# Nanobody substitutions against a Macrostomum lignano deoxyguanosinetriphosphate triphosphohydrolase

Target sequence (possibly one domain of the enzyme): MQDYNRLSKEALSSTRLELVLDLCNRVKPSDLFRSPNLEQQVILSLIQQLGRNLLERTKLKCDYLQESFDYLRPEESVVRETGKRVLQHLVKRIDELNCDPTDQFAYRTVRRVRMLATGFINEHLV

Starting nanobody (VHH) sequence: DVQLVESGGGLVQPGGSLRLSCAASESIIRSLLLAWYRQGPGEQRELVAVIVSNGVTVYADSVKGRFTISRDNAKNMVYLLMSNLRPEDTAVYYCNRLFLGPWGQGTQVTVSS

Predicted starting complex, target first:
């Protein structure tokens, strides 16, 4: 709980998003998430960062987000206690987007992330 | 519990160079993502550089071109080579896994004429 609050605060710092996006641009989602040494708290922090301003660099952010959900482990307390809030906040941000419905790629991509996040919450975090 | 020991800080003139070292436990050094952070007086800790186990590096804009992060997994060491130092680089520097605690004591870097 205390470590997540610190991690969440650091994830919301303005300059950290640009560094995180540079990292994501240089490392494929599969290369990052398949590592057995990647901690669940790090995955949750990436979800928080990548969920910001989703209509900018949408493909990069959404490719990472979609893959990240497969690697959350609901048996870990940080995912059960904190992951619900993180994913609910992501869904809320998506619902608040003014996505141009004629831009079919952005619309479908963001909607798919929403569906996967909601599915994870309903299946694992209720 | 994991252990981190930062060292190599000191007093340096503007334009100077320092190399920081971080001795890390085996569990930390095997992490996919290792990072250096810094915290200036009265400021929040900020992320400075990240290194991925495959050698990819990324940097905060404020240090890009001047700082180099590296790792030596055989020696359980992470390094930060700092060059062309400026007074605004004055801070306590910390190494850790990306986005994780707990923290070591850090090493003080002071850039002053």
């Amino acid at each position: 709980m205390q470590d997540y609050n610190r991690l969440s605060k650091e994830a919301l710092s303005s300059t950290r998003l640009e560094l995180v996006l540079d990292l994501c641009n240089r490392v494929k989602p599969s290369d990052l998430f398949r590592s057995p040494n990647l901690e669940q708290q790090v995955i949750l922090s990436l979800i928080q960062q990548l969920g910001r301003n989703l209509l900018e660099r949408t493909k990069l952010k959404c490719d990472y987000l979609q893959e990240s959900f497969d690697y959350l482990r609901p048996e870990e307390s940080v995912v059960r206690e904190t992951g619900k809030r993180v994913l609910q906040h992501l869904v809320k941000r998506i619902d608040e987007l003014n996505c141009d419905p004629t831009d079919q790629f952005a619309y479908r991509t963001v909607r798919r992330v929403r569906m996967l996040a909601t599915g994870f919450i309903n299946e694992h975090l209720v | 519990d994991v252990q981190l020991v930062e060292s190599g800080g000191g007093l340096v003139q503007p334009g100077g160079s320092l190399r920081l070292s971080c001795a890390a436990s085996e569990s930390i050094i095997r992490s996919l993502l290792l990072a250096w952070y810094r915290q200036g007086p009265g400021e929040q800790r900020e992320l400075v550089a990240v290194i991925v186990s495959n050698g990819v590096t990324v940097y905060a804009d404020s240090v890009k071109g001047r700082f180099t992060i590296s790792r030596d997994n055989a020696k359980n060491m992470v390094y930060l080579l700092m060059s062309n130092l400026r007074p605004e680089d004055t801070a306590v520097y910390y190494c850790n896994r990306l986005f994780l605690g707990p923290w070591g004591q850090g090493t003080q870097v002071t850039v002053s004429s």

The site on this triphosphohydrolase was largely helical. It included target Leu19, Val20, Asp22, Leu23, Arg26, Leu32, Gln41, Val42, Ser45 and Leu46, with Val27, Ser35, Asn37, Leu38 and Glu39 in loops. Numbering ran sequentially along each chain and followed no antibody scheme.

Nothing was measured in the lab: every structure and outcome was computed. Each step modified the best design so far, initially the starting nanobody, and was compared with it.

## 1. L33D/F99Y

Binder Leu33 (CDR1) lay against target Leu23 and Leu32, and Phe99 (CDR3) against target Val20, Val42, Ser45 and Leu46. In terms of predicted binding, L33D/F99Y was a large setback. No reliable complex emerged. Both substitutions brought polar groups to mostly nonpolar surfaces, a plausible cost, but their effects could not be separated.

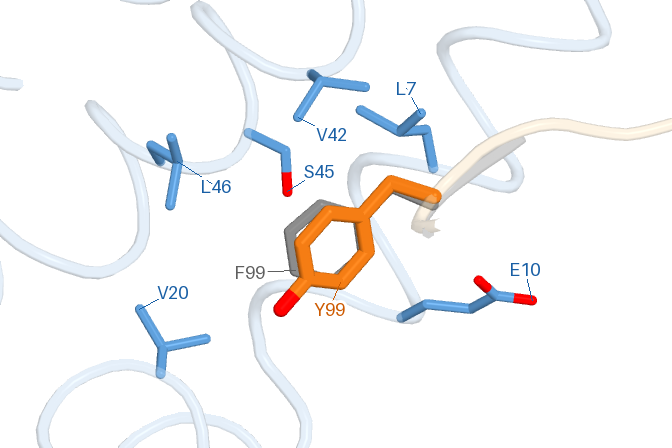
F99Y overlaid on the earlier pose near target Val20, Val42 and Leu46, with the old side chain gray, the new one orange and target residues blue. Only one of the repeated predictions is pictured each time, with dashes for its possible hydrogen bonds; the text counts only contacts that most of the models share.

## 2. R97K/L100M

In CDR3, Arg97 formed a salt bridge with target Glu39, while Leu100 touched target Glu39, Gln41 and Val42. R97K/L100M likely made the nanobody a much looser binder, according to the prediction. Lys97 kept the bridge, but Met100 retained only Gln41, and binder Arg30 lost its backbone hydrogen bond to target Asn37. Preserving the charge pair was apparently not enough.

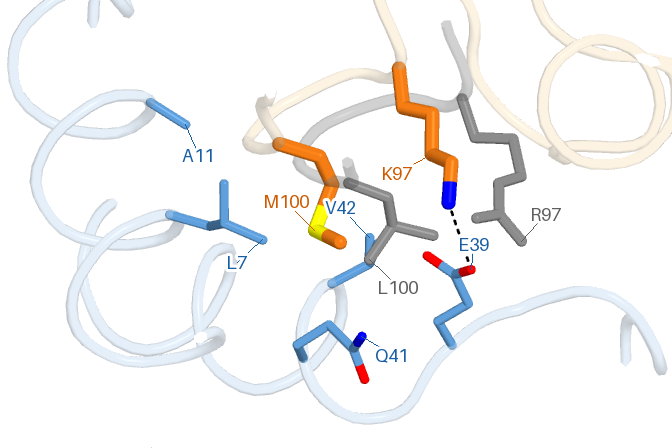
R97K/L100M beside target Glu39, Gln41 and Val42.

## 3. L32N/V56W/F99Y

Binder Leu32 (CDR1) met target Leu32 and Ser35, Val56 (CDR2) rested on target Arg26, and Phe99 covered the target's Val20 patch. In the L32N/V56W/F99Y variant, predicted recognition was far poorer. Its placement was uncertain, so added polarity and added bulk both remained possible causes.

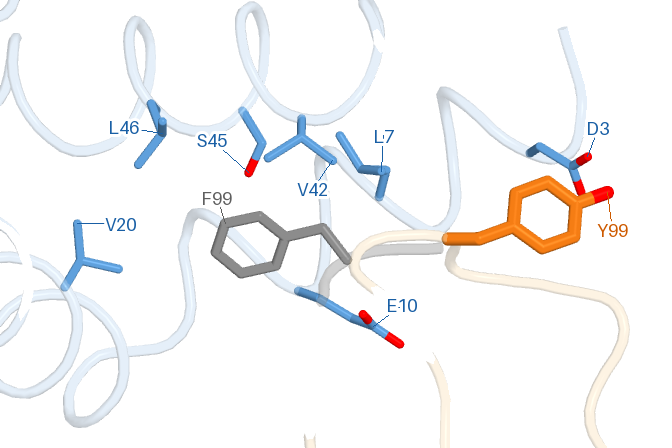
F99Y superimposed on the earlier pose, near target Val20, Ser45 and Leu46.

## 4. V56F

Binder Val56 offered a small, branched side chain to target Arg26, whose hydrocarbon stem can support nonpolar packing. V56F tended to worsen predicted binding sharply, and left no dependable pose. An aromatic ring may have been too large or rigid here, which would also fit the earlier tryptophan variant.

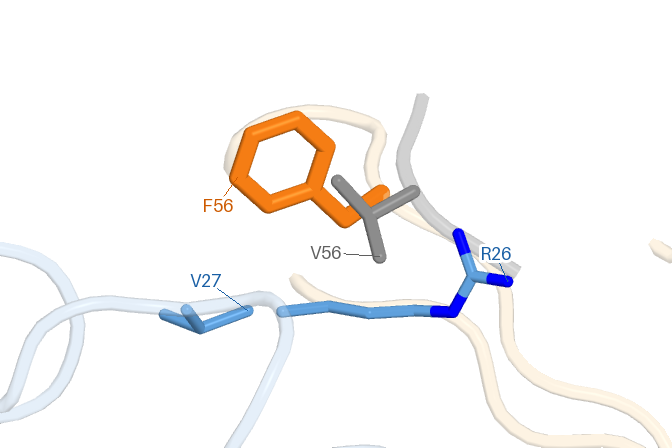
V56F next to target Arg26 and Val27.

## 5. V58W

Binder Val58 (CDR2) nestled among target Leu19, Asp22, Leu23 and Arg26. With V58W, the complex was expected to be much less stable. The nanobody could not be placed with confidence. Valine already fitted closely against the helix, so an indole ring probably lacked room.

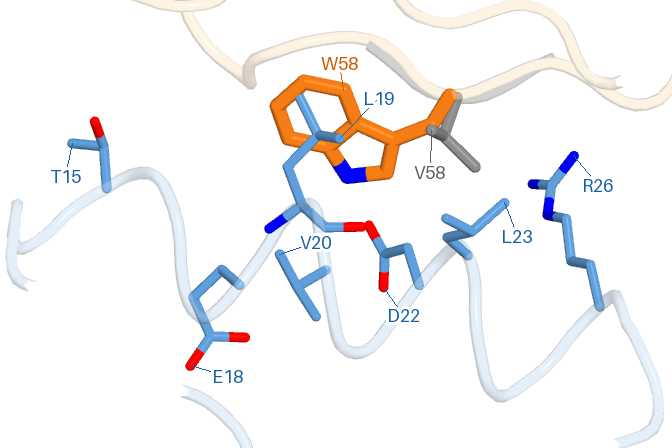
V58W overlaid on the earlier pose, among target Leu19, Asp22, Leu23 and Arg26.

## 6. F99Y

This step changed only binder Phe99, the ring against target Val20, Val42, Ser45 and Leu46. For predicted binding, F99Y was a long way behind the best design so far, with no trustworthy pose. The added hydroxyl may have crowded the patch or been buried without a partner. This substitution could have sufficed to explain steps 1 and 3.

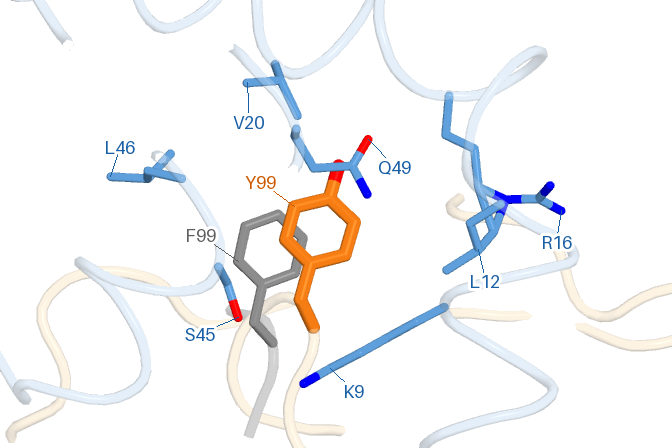
F99Y near target Val20, Ser45, Leu46 and Gln49.

## 7. V52F/L98F/F99Y

Binder Val52 (CDR2) grazed target Leu23 and Val27, Leu98 (CDR3) grazed target Leu23 and Val42, and Phe99 occupied its nonpolar patch. V52F/L98F/F99Y was predicted to give a far looser binder. No convincing complex formed. The extra rings did not rescue F99Y, and their own effects stayed unknown.

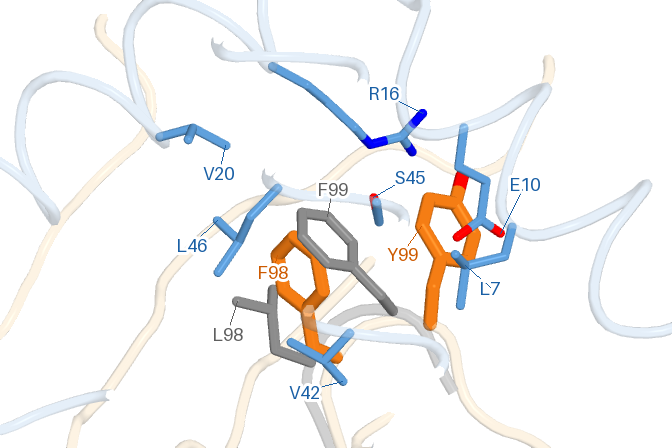
L98F and F99Y laid onto the earlier pose, near target Val20, Val42 and Leu46.

## 8. L100Y

Binder Leu100 leaned on target Glu39, Gln41 and Val42. In the L100Y variant, modelled recognition was poorer. Tyr100 touched and hydrogen-bonded to Glu39 but left the other two. The pose shifted: binder Leu47 gained a backbone hydrogen bond with target Ser14 and Phe99 reached target Thr15, while Arg30 lost its bond to target Asn37. The new contacts apparently did not repay the original fit.

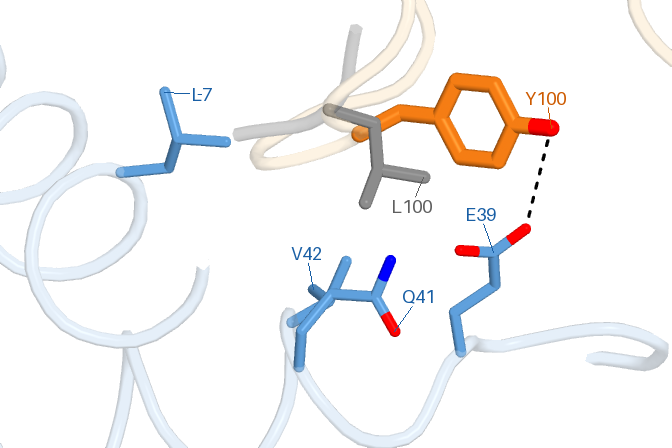
L100Y beside target Glu39, Gln41 and Val42.

## 9. R30K/V56I

Binder Arg30 (CDR1) made a backbone hydrogen bond to target Asn37, and Val56 sat against target Arg26. R30K/V56I tended to improve predicted binding, and became the best design so far. Lys30 and Ile56 kept the same contacts. Isoleucine may have added a little packing without an aromatic ring's bulk, but neither substitution was tested alone.

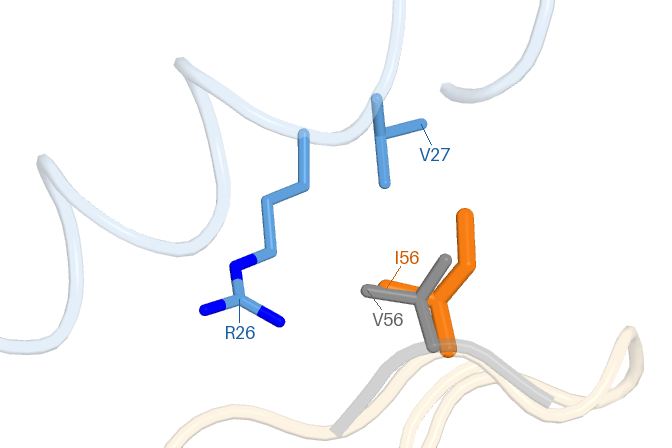
V56I next to target Arg26 and Val27.

## 10. R97H

In the updated design, binder Arg97 only brushed target Glu39. With R97H, the complex was predicted to be far less stable, and its arrangement was uncertain. Shorter, mostly neutral histidine may have weakened attraction to Glu39, although so faint a contact did not explain so large an effect.

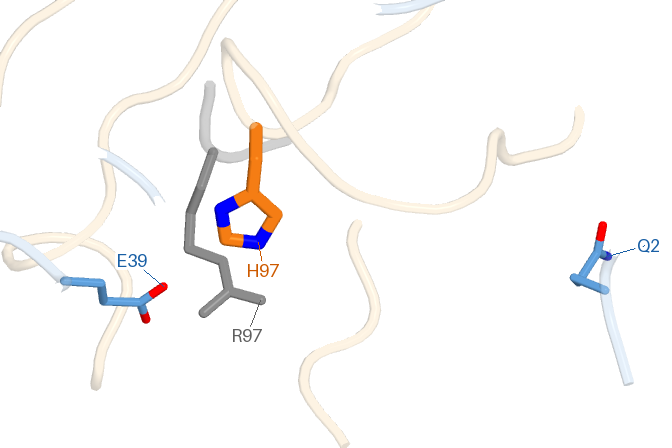
R97H with target Gln2 and Glu39.

## 11. S31L/L98V

Binder Ser31 (CDR1) hydrogen-bonded to target Glu39, while Leu98 lightly touched target Leu23 and Val42. In terms of computed binding, S31L/L98V was a major loss. No reliable pose remained. Leucine's side chain cannot replace serine's hydrogen bond, but shortening residue 98 may also have mattered.

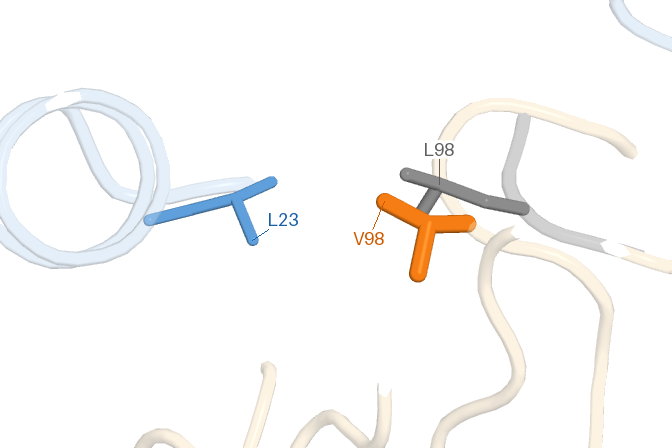
L98V near target Leu23.

## 12. L33V/T57D

Binder Leu33 contacted target Leu23 and Leu32, and Thr57 (CDR2) made a backbone hydrogen bond to target Arg26. L33V/T57D likely loosened binding greatly, as modelled. The nanobody had no well-defined placement. Valine may have fallen short of the target's leucines, or aspartate may have disturbed CDR2.

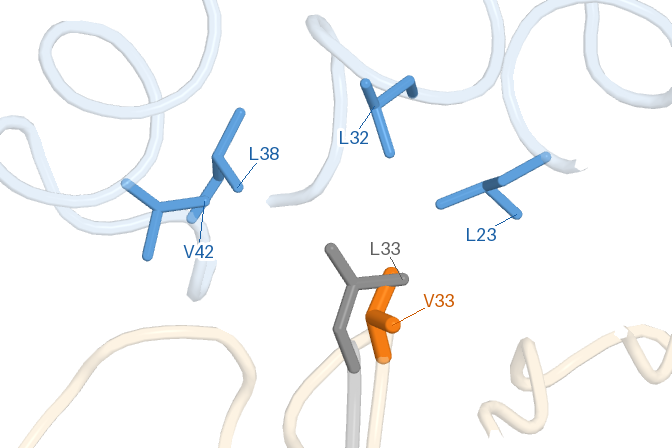
L33V among target Leu23, Leu32, Leu38 and Val42.

## 13. T57S

This step changed only binder Thr57, which held target Arg26 through the backbone. In the T57S variant, predicted recognition improved, and Ser57 was carried forward alongside Lys30 and Ile56. The hydrogen bond persisted, so the contacts did not explain the gain. Removing a methyl group may have let CDR2 settle more comfortably.

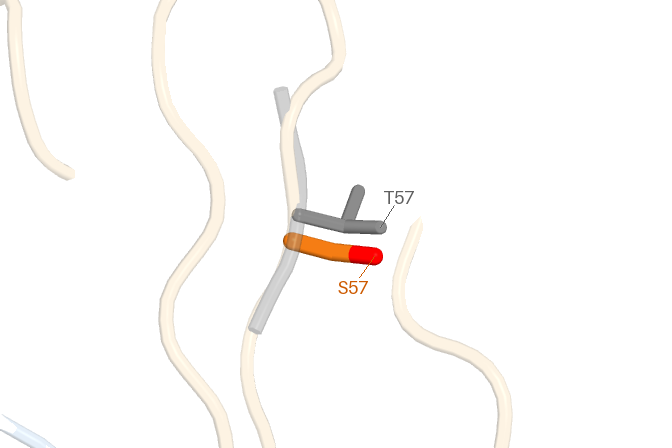
T57S, with no target residue close enough to be drawn.

## 14. L33W/Y59V/L100I

Binder Leu33 now lay against target Leu23 and Leu38, Tyr59 (CDR2) skimmed target Leu19 and Asp22, and Leu100 met target Glu39, Gln41 and Val42. L33W/Y59V/L100I tended to worsen predicted binding severely. Ile100 kept its partners and Val59 grazed only Leu19. Trp33 left Leu23 and spread over target Leu32, Ser35, Leu38 and Val42.

The pose shifted, and binder Leu32 lost target Leu32, Ser35 and Asn37. Gains elsewhere, including a salt bridge from binder Arg45 to target Glu10, did not compensate. Tryptophan may have displaced its neighbor, though it was not tested alone.

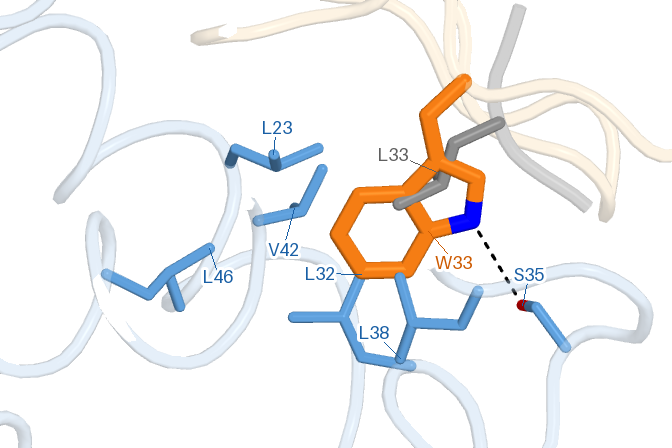
L33W among target Leu23, Leu32, Ser35, Leu38 and Val42.

## 15. L32G

Binder Leu32 rested on target Leu32, Ser35, Asn37 and Leu38. With L32G, the complex was expected to be much less stable. Gly32 made a backbone hydrogen bond with target Pro36, but the packing disappeared, and binder Leu33 lost target Leu23. Removing the side chain probably both emptied this spot and made CDR1 more flexible.

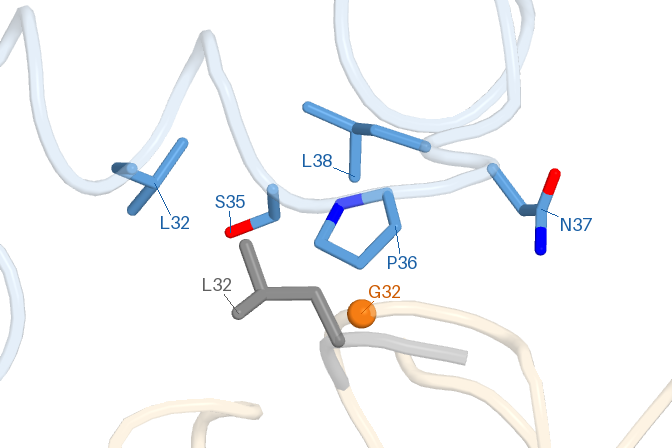
L32G beside target Leu32, Ser35, Pro36, Asn37 and Leu38.

## 16. L32F/V50Q/F99L

Binder Leu32 faced the target's Ser35–Leu38 loop, Val50 (CDR2) touched target Leu19, and Phe99 covered target Val20, Ser45 and Leu46. In predicted binding, L32F/V50Q/F99L fell far below the best design so far. No credible pose emerged. Crowding at 32, polarity at 50 or the missing ring at 99 could each have contributed.

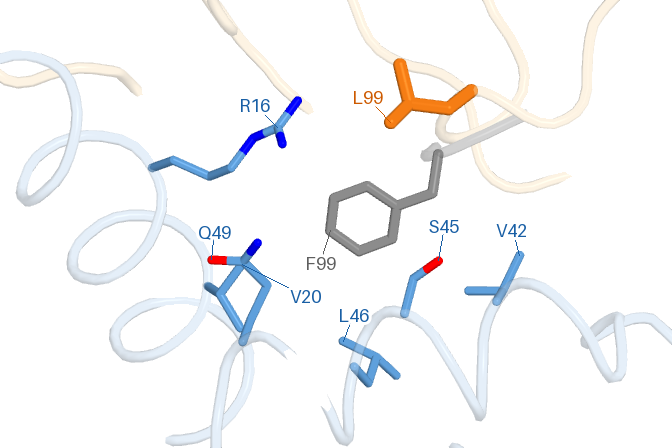
F99L overlaid on the earlier pose, near target Val20, Ser45 and Leu46.

## 17. L32Y/L33I/Y59F

Binder Leu32 met target Leu32, Ser35, Asn37 and Leu38, Leu33 met target Leu23 and Leu38, and Tyr59 skimmed target Leu19 and Asp22. L32Y/L33I/Y59F was predicted to make a much looser binder. Tyr32 kept only target Leu32 and Ser35, Ile33 touched only target Leu32, and Phe59 behaved like tyrosine. Poorer CDR1 packing was the likeliest cause.

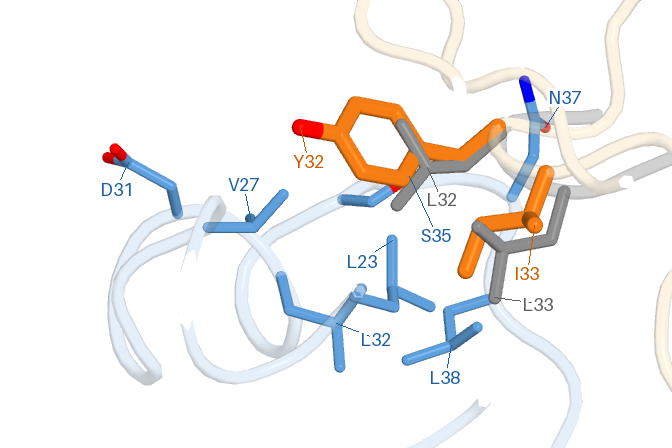
L32Y/L33I near target Leu23, Leu32, Ser35, Asn37 and Leu38.

## 18. I29F/L32P/Y59I

Binder Ile29 (CDR1) had no lasting target contact, Leu32 lay against target Leu32 and the Ser35–Leu38 loop, and Tyr59 skimmed target Leu19 and Asp22. In the I29F/L32P/Y59I variant, predicted recognition improved, and all three substitutions were kept. Phe29 still made no steady contact, and Ile59 grazed Leu19. Pro32 retained target Ser35, Asn37 and Leu38, while binder Lys30 gained packing against Asn37. Proline may have stiffened CDR1 while preserving the loop contacts that glycine lost, but its share of the gain was not isolated.

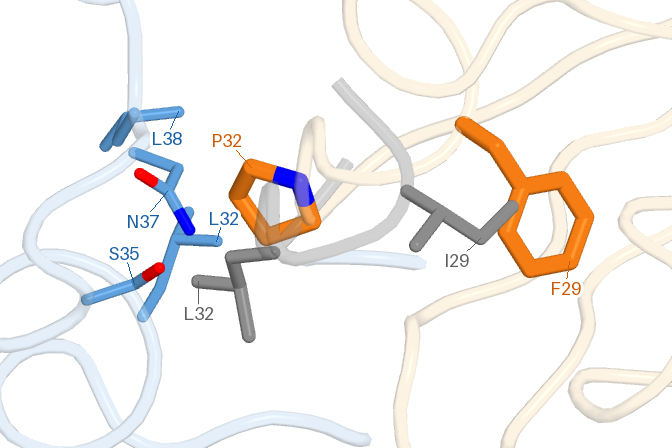
I29F/L32P with target Leu32, Ser35, Asn37 and Leu38.

## The final design and the target's preferences

The best design overall carried I29F/R30K/L32P/V56I/T57S/Y59I. It had a confidently modelled interface and was predicted to bind far better than the starting nanobody.

Final sequence: DVQLVESGGGLVQPGGSLRLSCAASESIFKSPLLAWYRQGPGEQRELVAVIVSNGISVIADSVKGRFTISRDNAKNMVYLLMSNLRPEDTAVYYCNRLFLGPWGQGTQVTVSS

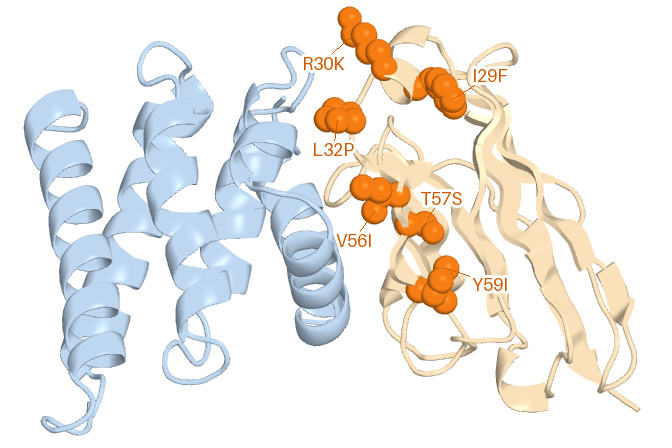
The whole final complex, with the target pale blue, the binder pale orange and side chains that differ from the start as orange spheres.

The predictions favored closely fitted nonpolar side chains on the target's helices. Binder Phe99 covered target Val20, Ser45 and Leu46, and Leu100 met target Glu39, Gln41 and Val42. Binder Leu33 lay on target Leu23 and Leu32, framework Leu47 and CDR2 Val50 on target Leu19, and Val58 between target Leu19 and Arg26. Compact residues suited the edges: binder Pro32 against the target's Ser35–Leu38 loop, and Ile56 against target Arg26 and Val27.

Polar contacts framed this packing. Binder Ser31 and Arg97 engaged target Glu39, Lys30 touched target Asn37, and Ser57 made a backbone hydrogen bond to target Arg26. Framework Lys64 paired with target Asp22, although binder Asp61 left a like charge nearby.

The clearest things to avoid, each disfavored on its own in the predictions, were phenylalanine at binder position 56, tryptophan at 58, tyrosine at 99 or 100, histidine at 97 and glycine at 32. Every replacement of binder Leu33 also fared badly, though always alongside other substitutions. Overall, the predictions favored modest adjustments around the rim that left the nonpolar core intact.